# A nanobody against the glycine--tRNA ligase beta subunit

The starting design is a nanobody whose three CDR loops rest on a mostly helical surface of the glycine--tRNA ligase beta subunit from Candidatus Pelagibacter sp.

The target, possibly a single domain of that protein: MNNTTDPGLFINDYEKYLYTKILEIRKYFTSVNRDENYEKSLNILASSKKEIFDFFDNVIVNHEDESIKKNRLELLQMLCKTFDNYINFSSIESL

The starting nanobody: QVQLQESGGGLVQAGGSLRLSCAASGNTAGLVRMGWYRQAPGKEREFVAAIFLNILTDYADSVKGRFTISRDNAKNTVYLQMNSLKPEDTAVYYCASKALGYWGQGTQVTVSS

Folding the sequences together gives this model.
Amino acid sequence: MNNTTDPGLFINDYEKYLYTKILEIRKYFTSVNRDENYEKSLNILASSKKEIFDFFDNVIVNHEDESIKKNRLELLQMLCKTFDNYINFSSIESL
Amino acid sequence: QVQLQESGGGLVQAGGSLRLSCAASGNTAGLVRMGWYRQAPGKEREFVAAIFLNILTDYADSVKGRFTISRDNAKNTVYLQMNSLKPEDTAVYYCASKALGYWGQGTQVTVSS
Repeated sequence: MNNTTDPGLFINDYEKYLYTKILEIRKYFTSVNRDENYEKSLNILASSKKEIFDFFDNVIVNHEDESIKKNRLELLQMLCKTFDNYINFSSIESL
Repeated sequence: QVQLQESGGGLVQAGGSLRLSCAASGNTAGLVRMGWYRQAPGKEREFVAAIFLNILTDYADSVKGRFTISRDNAKNTVYLQMNSLKPEDTAVYYCASKALGYWGQGTQVTVSS
């Protein structure tokens, strides 16, 4: 998946923290080998909770500047696709 | 373009339980994080709970262990199960997609001692 999010348009540290965390998660999943275990995969996904919730708590996506708004929406798309690539969200719907 | 409607509020005795619902309609595809907030009279609106997709949740310290947020994507509905209610939980409860700026009208919860 190509990264369309432009870090040069971040005006909020929470955008930067989330973006960096997403890249870390993607790097982990692209380094697939048989010695990785299920517990490590869960730990890295759980470690993203702070960055995810801090972003949603501190960042208004519907920003007045259209370039910033678009970039924030693209960051959210990047986040969702990263979780789609690891976890089948439809299989969790009954929680 | 998104409408959020809360329901399930009411009057309940301390120690009791209520389940709030938040039905979403319109263009709901982007509602990946949903939250519950509350506002008591004369106070600012405060965070209660949030859910990201169906897998990550967060709670205010004051409600941890008593409240549970969940969601049913097939019904486009988010729930707040409130157990062991206290008079301090009395407030208008709002569901929201805060980052996108969508808020419901609110539902009153009143907990009597």

Residues are numbered sequentially along each chain, not by an antibody scheme. Nothing here is measured in a lab: the structures are predicted, and each effect is judged by the model's score for the interface.

In CDR1, V32 touches target C80, while R33 lies on target F56 and forms a salt bridge with target D57. In CDR2, F52 sits among target I52, F53, F56, L79 and F83, with binder I55 and L56 alongside. In CDR3, A99 makes a backbone-to-backbone hydrogen bond with target V61.

Each step alters the best design so far, which we call the incumbent.

## The outer loops and the CDR2 patch

Step 1 makes the changes G30L/L100S, and predicted binding is essentially unchanged. Binder G30 has no lasting contact, whereas leucine there reaches target V61 and L73. Binder position 100 trades its packing on target V61 for a backbone hydrogen bond to target N62. One loop may simply replace what the other gives up. The starting design remains the incumbent.

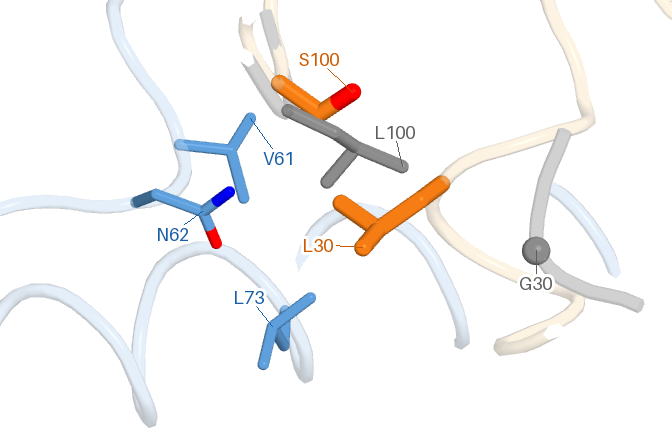
G30L and L100S beside target V61, N62 and L73, with old side chains in gray, new ones in orange and target residues in blue. Here and below, any dashes link polar atoms that lie close in one sampled model; a bond that most other predictions lack is treated as absent in the text.

Step 2 brings L56F/K98R, and the modelled interface improves. Leucine at binder position 56 touches target K49 and F53; phenylalanine keeps both and adds target A46, I52 and F83. Binder R98 hydrogen-bonds to the backbone of target D57, just as lysine does. The larger ring, covering a mostly nonpolar patch, is the likelier cause, though the changes are not tested separately. Both enter the new incumbent.

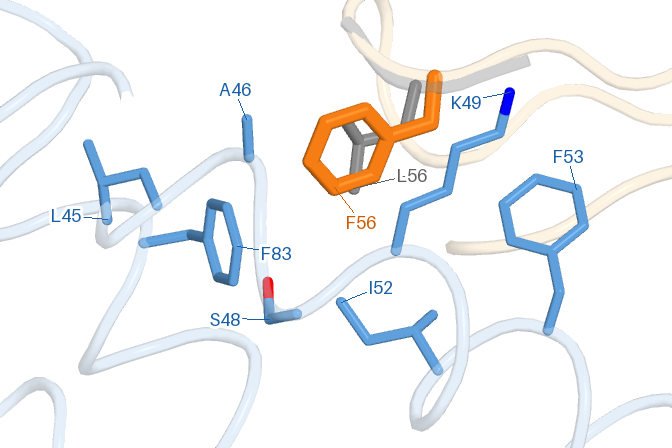
L56F among target A46, K49, I52, F53 and F83.

With D58N/L100S in step 3, predicted binding is sharply reduced. In the incumbent, binder D58 rests on target F53 and binder L100 on target V61. The variant cannot be placed reliably, so we have no new contacts to read. Since L100S is tolerated in step 1, suspicion falls on D58N, but the contacts do not explain so large a loss. We keep neither change.

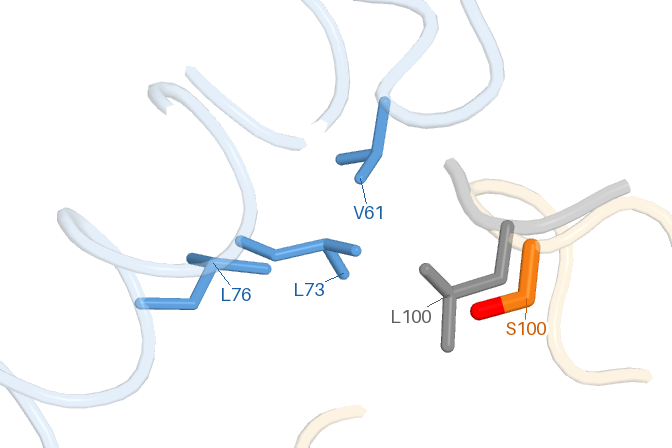
L100S near target V61, L73 and L76.

Step 4, R33S/F56Y, is inferior by the score. Serine at binder position 33 still touches target F56 but loses arginine's contact with target F53 and its salt bridge to target D57. The new tyrosine hydrogen-bonds to target S48 and the backbone of target L45, while letting go of target A46. The shorter side chain at 33 could be responsible, as could the cost of taking a hydroxyl out of water. The incumbent stays.

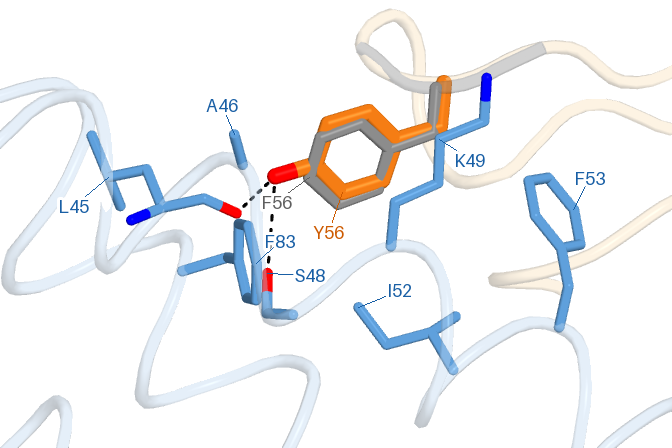
Binder F56Y with target L45, A46, S48, K49 and F53.

In step 5 we have F56I/R98N/A99N, and the modelled interface deteriorates badly. No dependable pose emerges. The changes remove the binder's ring at 56, shorten the residue that reaches the backbone of target D57, and put a larger, polar group where binder A99 meets target F56 and V61. Any of these could matter, and all are dropped.

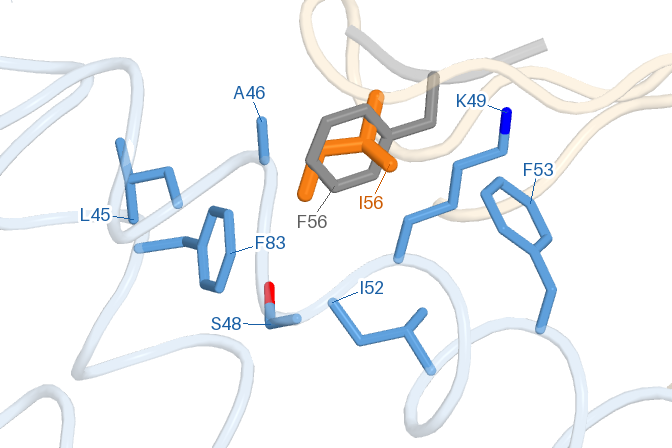
Binder F56I with target K49, I52, F53 and F83.

Step 6 pairs A50D/F56M and is far inferior by the score. Binder A50 only grazes target F53, so aspartate would probably bring a charge up against an aromatic ring. Methionine at binder position 56 is still hydrophobic, but lacks phenylalanine's flat, rigid face. These remain inferences, because the model finds no convincing arrangement for the complex. The incumbent holds.

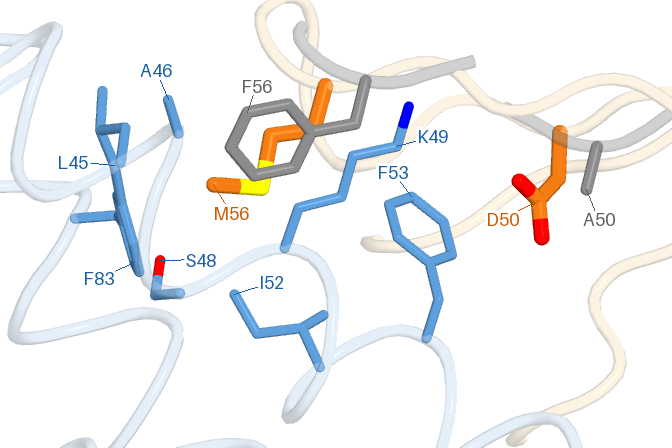
Binder A50D and F56M near target K49, I52, F53 and F83.

For step 7, L53E/F56Q/L100F, predicted binding is greatly reduced. Binder L53 and F56 both lean on target F83 in the incumbent, and making them polar together plausibly weakens that hydrophobic contact. Meanwhile a bulkier residue replaces binder L100 beside target V61. With the variant's position uncertain, we cannot divide the blame, and nothing carries forward.

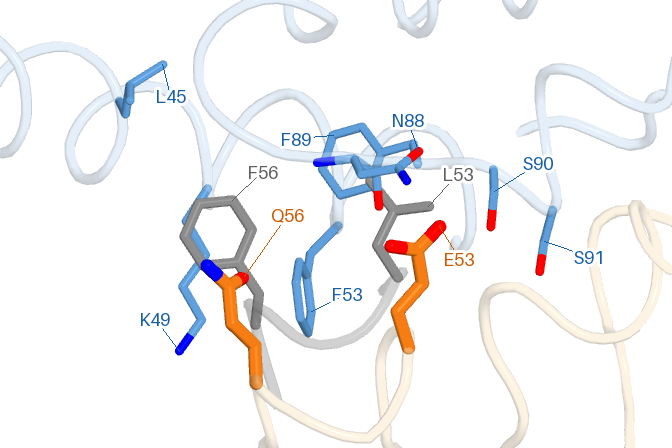
Binder L53E and F56Q with target L45, K49, F53 and F89.

Step 8 tries N54S/F56Y, and the modelled interface deteriorates severely. Binder N54 has no persistent partner on the target, and tyrosine at 56 still allows a defined pose in step 4, yet this combination gives none we can trust. Perhaps the asparagine helps shape CDR2; the contacts alone offer no explanation. We stay with the design from step 2.

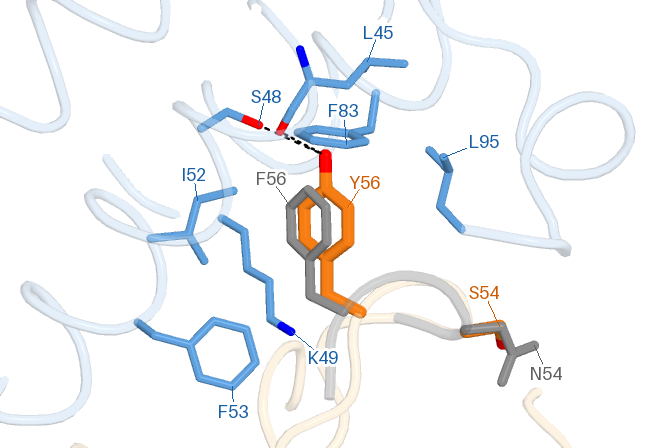
Binder N54S and F56Y with target S48, K49, F53, F83 and L95.

## Around target D57 and V61

Step 9 introduces R33K/L53I, leaving predicted binding about unchanged. Lysine reproduces what arginine does, lying across target F53 and F56 and pairing with target D57. Isoleucine, like leucine, touches target F83. Similar chemistry gives the same contacts, and the incumbent is retained.

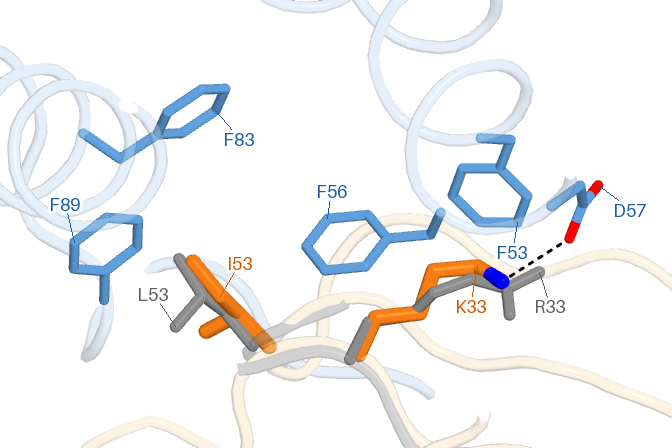
R33K and L53I with target F53, F56, D57 and F83.

Step 10 combines G30L/R33N/L100S, and predicted binding is improved. Binder L30 again reaches target V61 and L73, and binder S100 again exchanges packing for a backbone hydrogen bond to target N62. Asparagine at binder position 33 keeps the contacts with target F53 and F56 but gives up the salt bridge. Binder R98 takes it over, leaving the backbone of target D57 to pair with its charge and lie against target F56.

Because G30L/L100S makes little difference in step 1, this handover is an attractive explanation. The background has since gained L56F/K98R, however, so R33N is not isolated. All three changes join the incumbent.

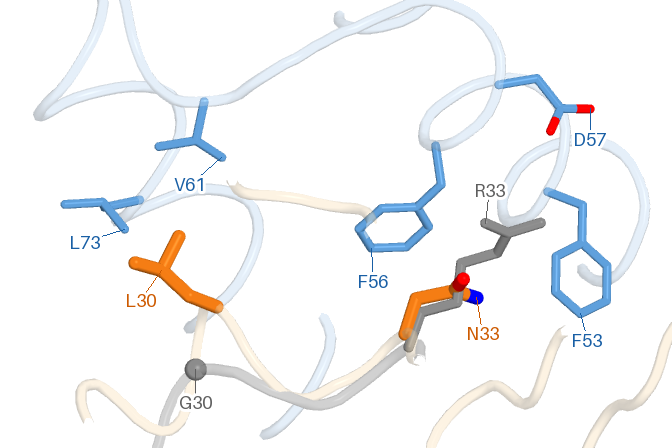
G30L and R33N with target F53, F56, D57, V61 and L73.

Step 11, A29F/I55Q/A99Y, proves far inferior by the score. In the incumbent, binder A29 just brushes target L76 and Q77, binder I55 rests on target F83 and F89, and binder A99 sits close to target F56 and V61. Two alanines become large rings and a hydrophobic contact turns polar. Crowding and lost packing are both plausible, but there is no reliable pose to confirm either. The variant is set aside.

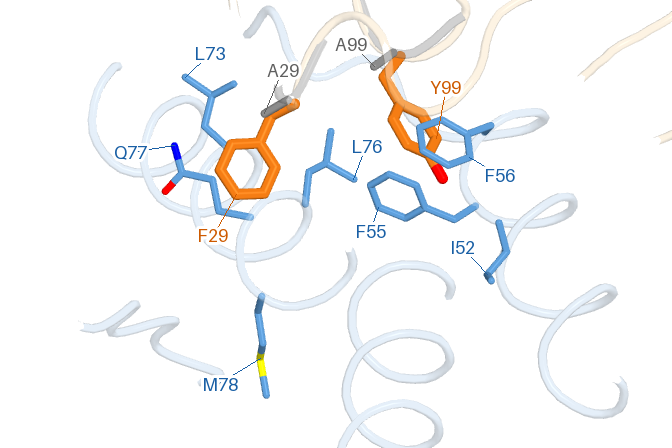
A29F and A99Y, laid onto the earlier design's pose, near target F55, F56, L73, L76 and Q77.

With L53I/A99H in step 12, predicted binding is heavily reduced. The model cannot settle on a placement. Isoleucine at binder position 53 preserves the contact with target F83 in step 9, which points toward the histidine. The backbone bond from binder A99 to target V61 probably leaves little room for a larger side chain, a reading that also fits the asparagine and tyrosine variants. The incumbent stands.

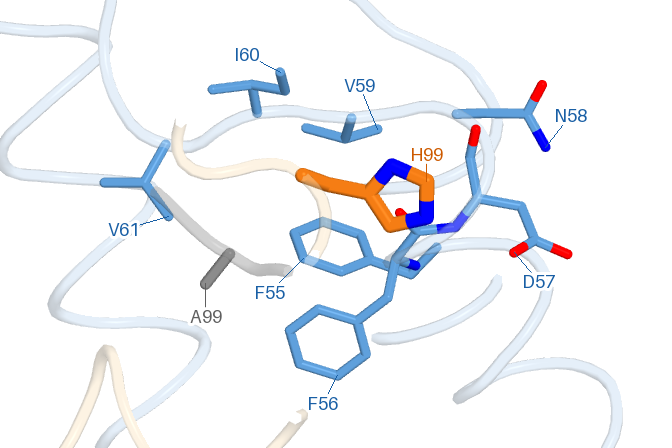
A99H, laid onto the earlier design's pose, beside target F56, D57, V59, I60 and V61.

## Along the helix bearing target L76, C80 and D84

Step 13 makes L53R/Y102S, and the result is level by the score. Binder position 53 exchanges packing on target F83 for a salt bridge with target D84, while binder position 102 loses a faint contact with target N62. The gain and losses may cancel. We continue with the design from step 10.

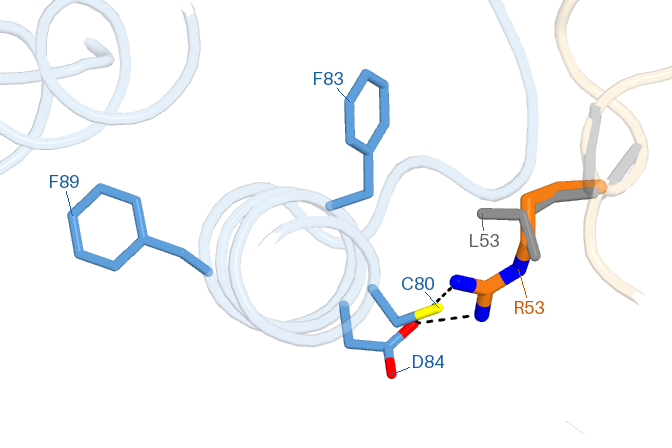
L53R with target C80, F83, D84 and F89.

In step 14, with L30W/F52M/N54V, the modelled interface deteriorates markedly. Tryptophan adds target N62 and K69 to leucine's contacts, and valine settles against target F89. Methionine at binder position 52 touches target F53 and F56, but lacks phenylalanine's reach to target I52, L79 and F83.

The whole nanobody shifts. Some new contacts appear, but binder T57 loses its hydrogen bond to target K49, and binder R98 leaves target F56. Gains around the rim apparently do not compensate for a disturbed centre, although no single change can be blamed. None is kept.

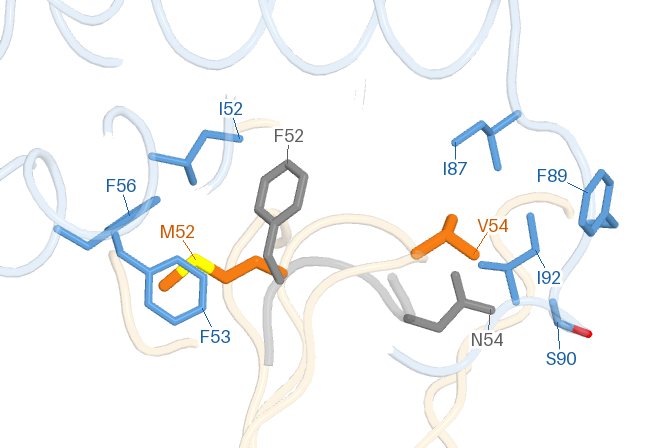
F52M and N54V with target I52, F53, F56, I87 and F89.

Step 15, A29L/L53R, is superior by the score. Where alanine hardly reaches target L76 and Q77, leucine packs against both, although neighbouring binder L30 loses target L73. Arginine leaves target F83 for the salt bridge with target D84, and this time also touches target C80. Since L53R gives no net gain alongside Y102S, the added reach of leucine is the likelier contributor, but the two may act together. This becomes the incumbent.

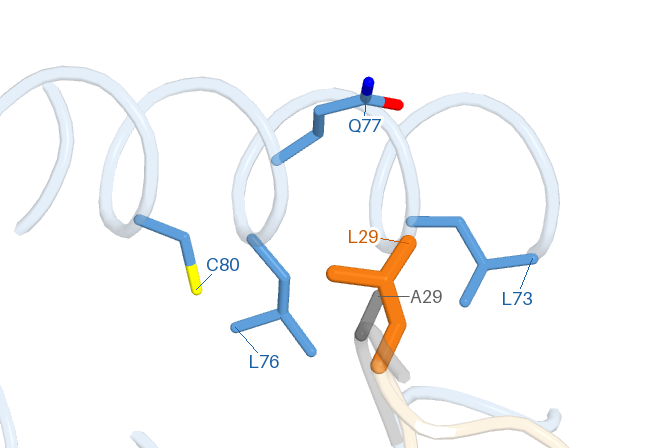
A29L beside target L73, L76, Q77 and C80.

Step 16 applies V32F/I51N, and predicted binding is strongly reduced. Binder V32 spans target F56 and C80; phenylalanine keeps C80 but swaps target F56 for target L76. Binder R98 also loses its packing on target F56. Binder I51 has only a glancing contact with target F53, which asparagine lacks, but this position commonly faces into the nanobody fold, where a polar group could unsettle CDR2. Either change might account for the loss, and both are discarded.

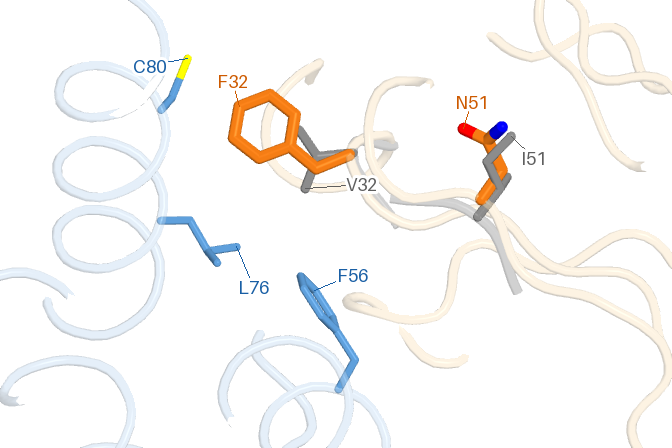
V32F and I51N with target F56, L76 and C80.

## The interface as a whole

The best design is the one from step 15, carrying A29L/G30L/R33N/L53R/L56F/K98R/L100S. It is far superior to the start by the score, although confidence in its predicted interface is only moderate.

Its sequence is: QVQLQESGGGLVQAGGSLRLSCAASGNTLLLVNMGWYRQAPGKEREFVAAIFRNIFTDYADSVKGRFTISRDNAKNTVYLQMNSLKPEDTAVYYCASRASGYWGQGTQVTVSS

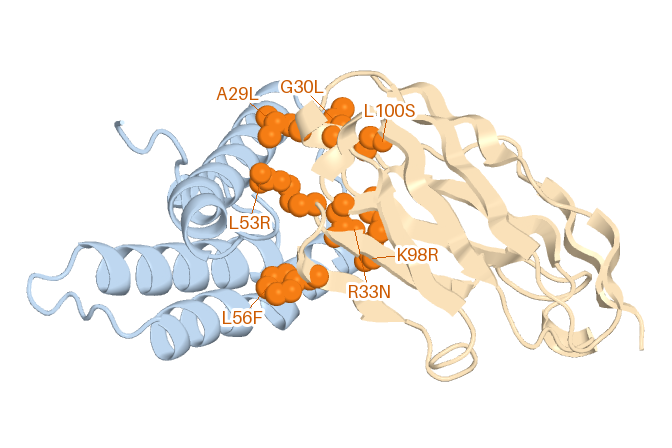
The whole final complex, with the target in pale blue, the binder in pale orange and side chains that differ from the start as orange spheres.

So what does this target want? The predictions favor an aromatic centre in CDR2: binder F52 against target I52, F53, F56 and L79, and binder F56 against target A46, K49, I52, F53 and F83. Hydrophobic binder residues surround it, with I55 on target F83 and I87, V32 between target F56 and C80, L29 on target L76 and Q77, and L30 on target V61.

They also favor a positive partner for target D57, supplied in the best design by binder R98, with binder N33 on the target's neighbouring aromatic rings. Binder R53 can pair with target D84, though its own benefit is unproven. Binder position 99 appears to need a side chain as small as alanine, so that its backbone can meet target V61.

The predictions disfavor enlarging binder positions 32 and 99, replacing either central phenylalanine, putting polar residues at binder positions 50, 51 and 55, and altering binder N54 or D58. Each of these warnings comes from changes made in combination, so each is a lead to test on its own.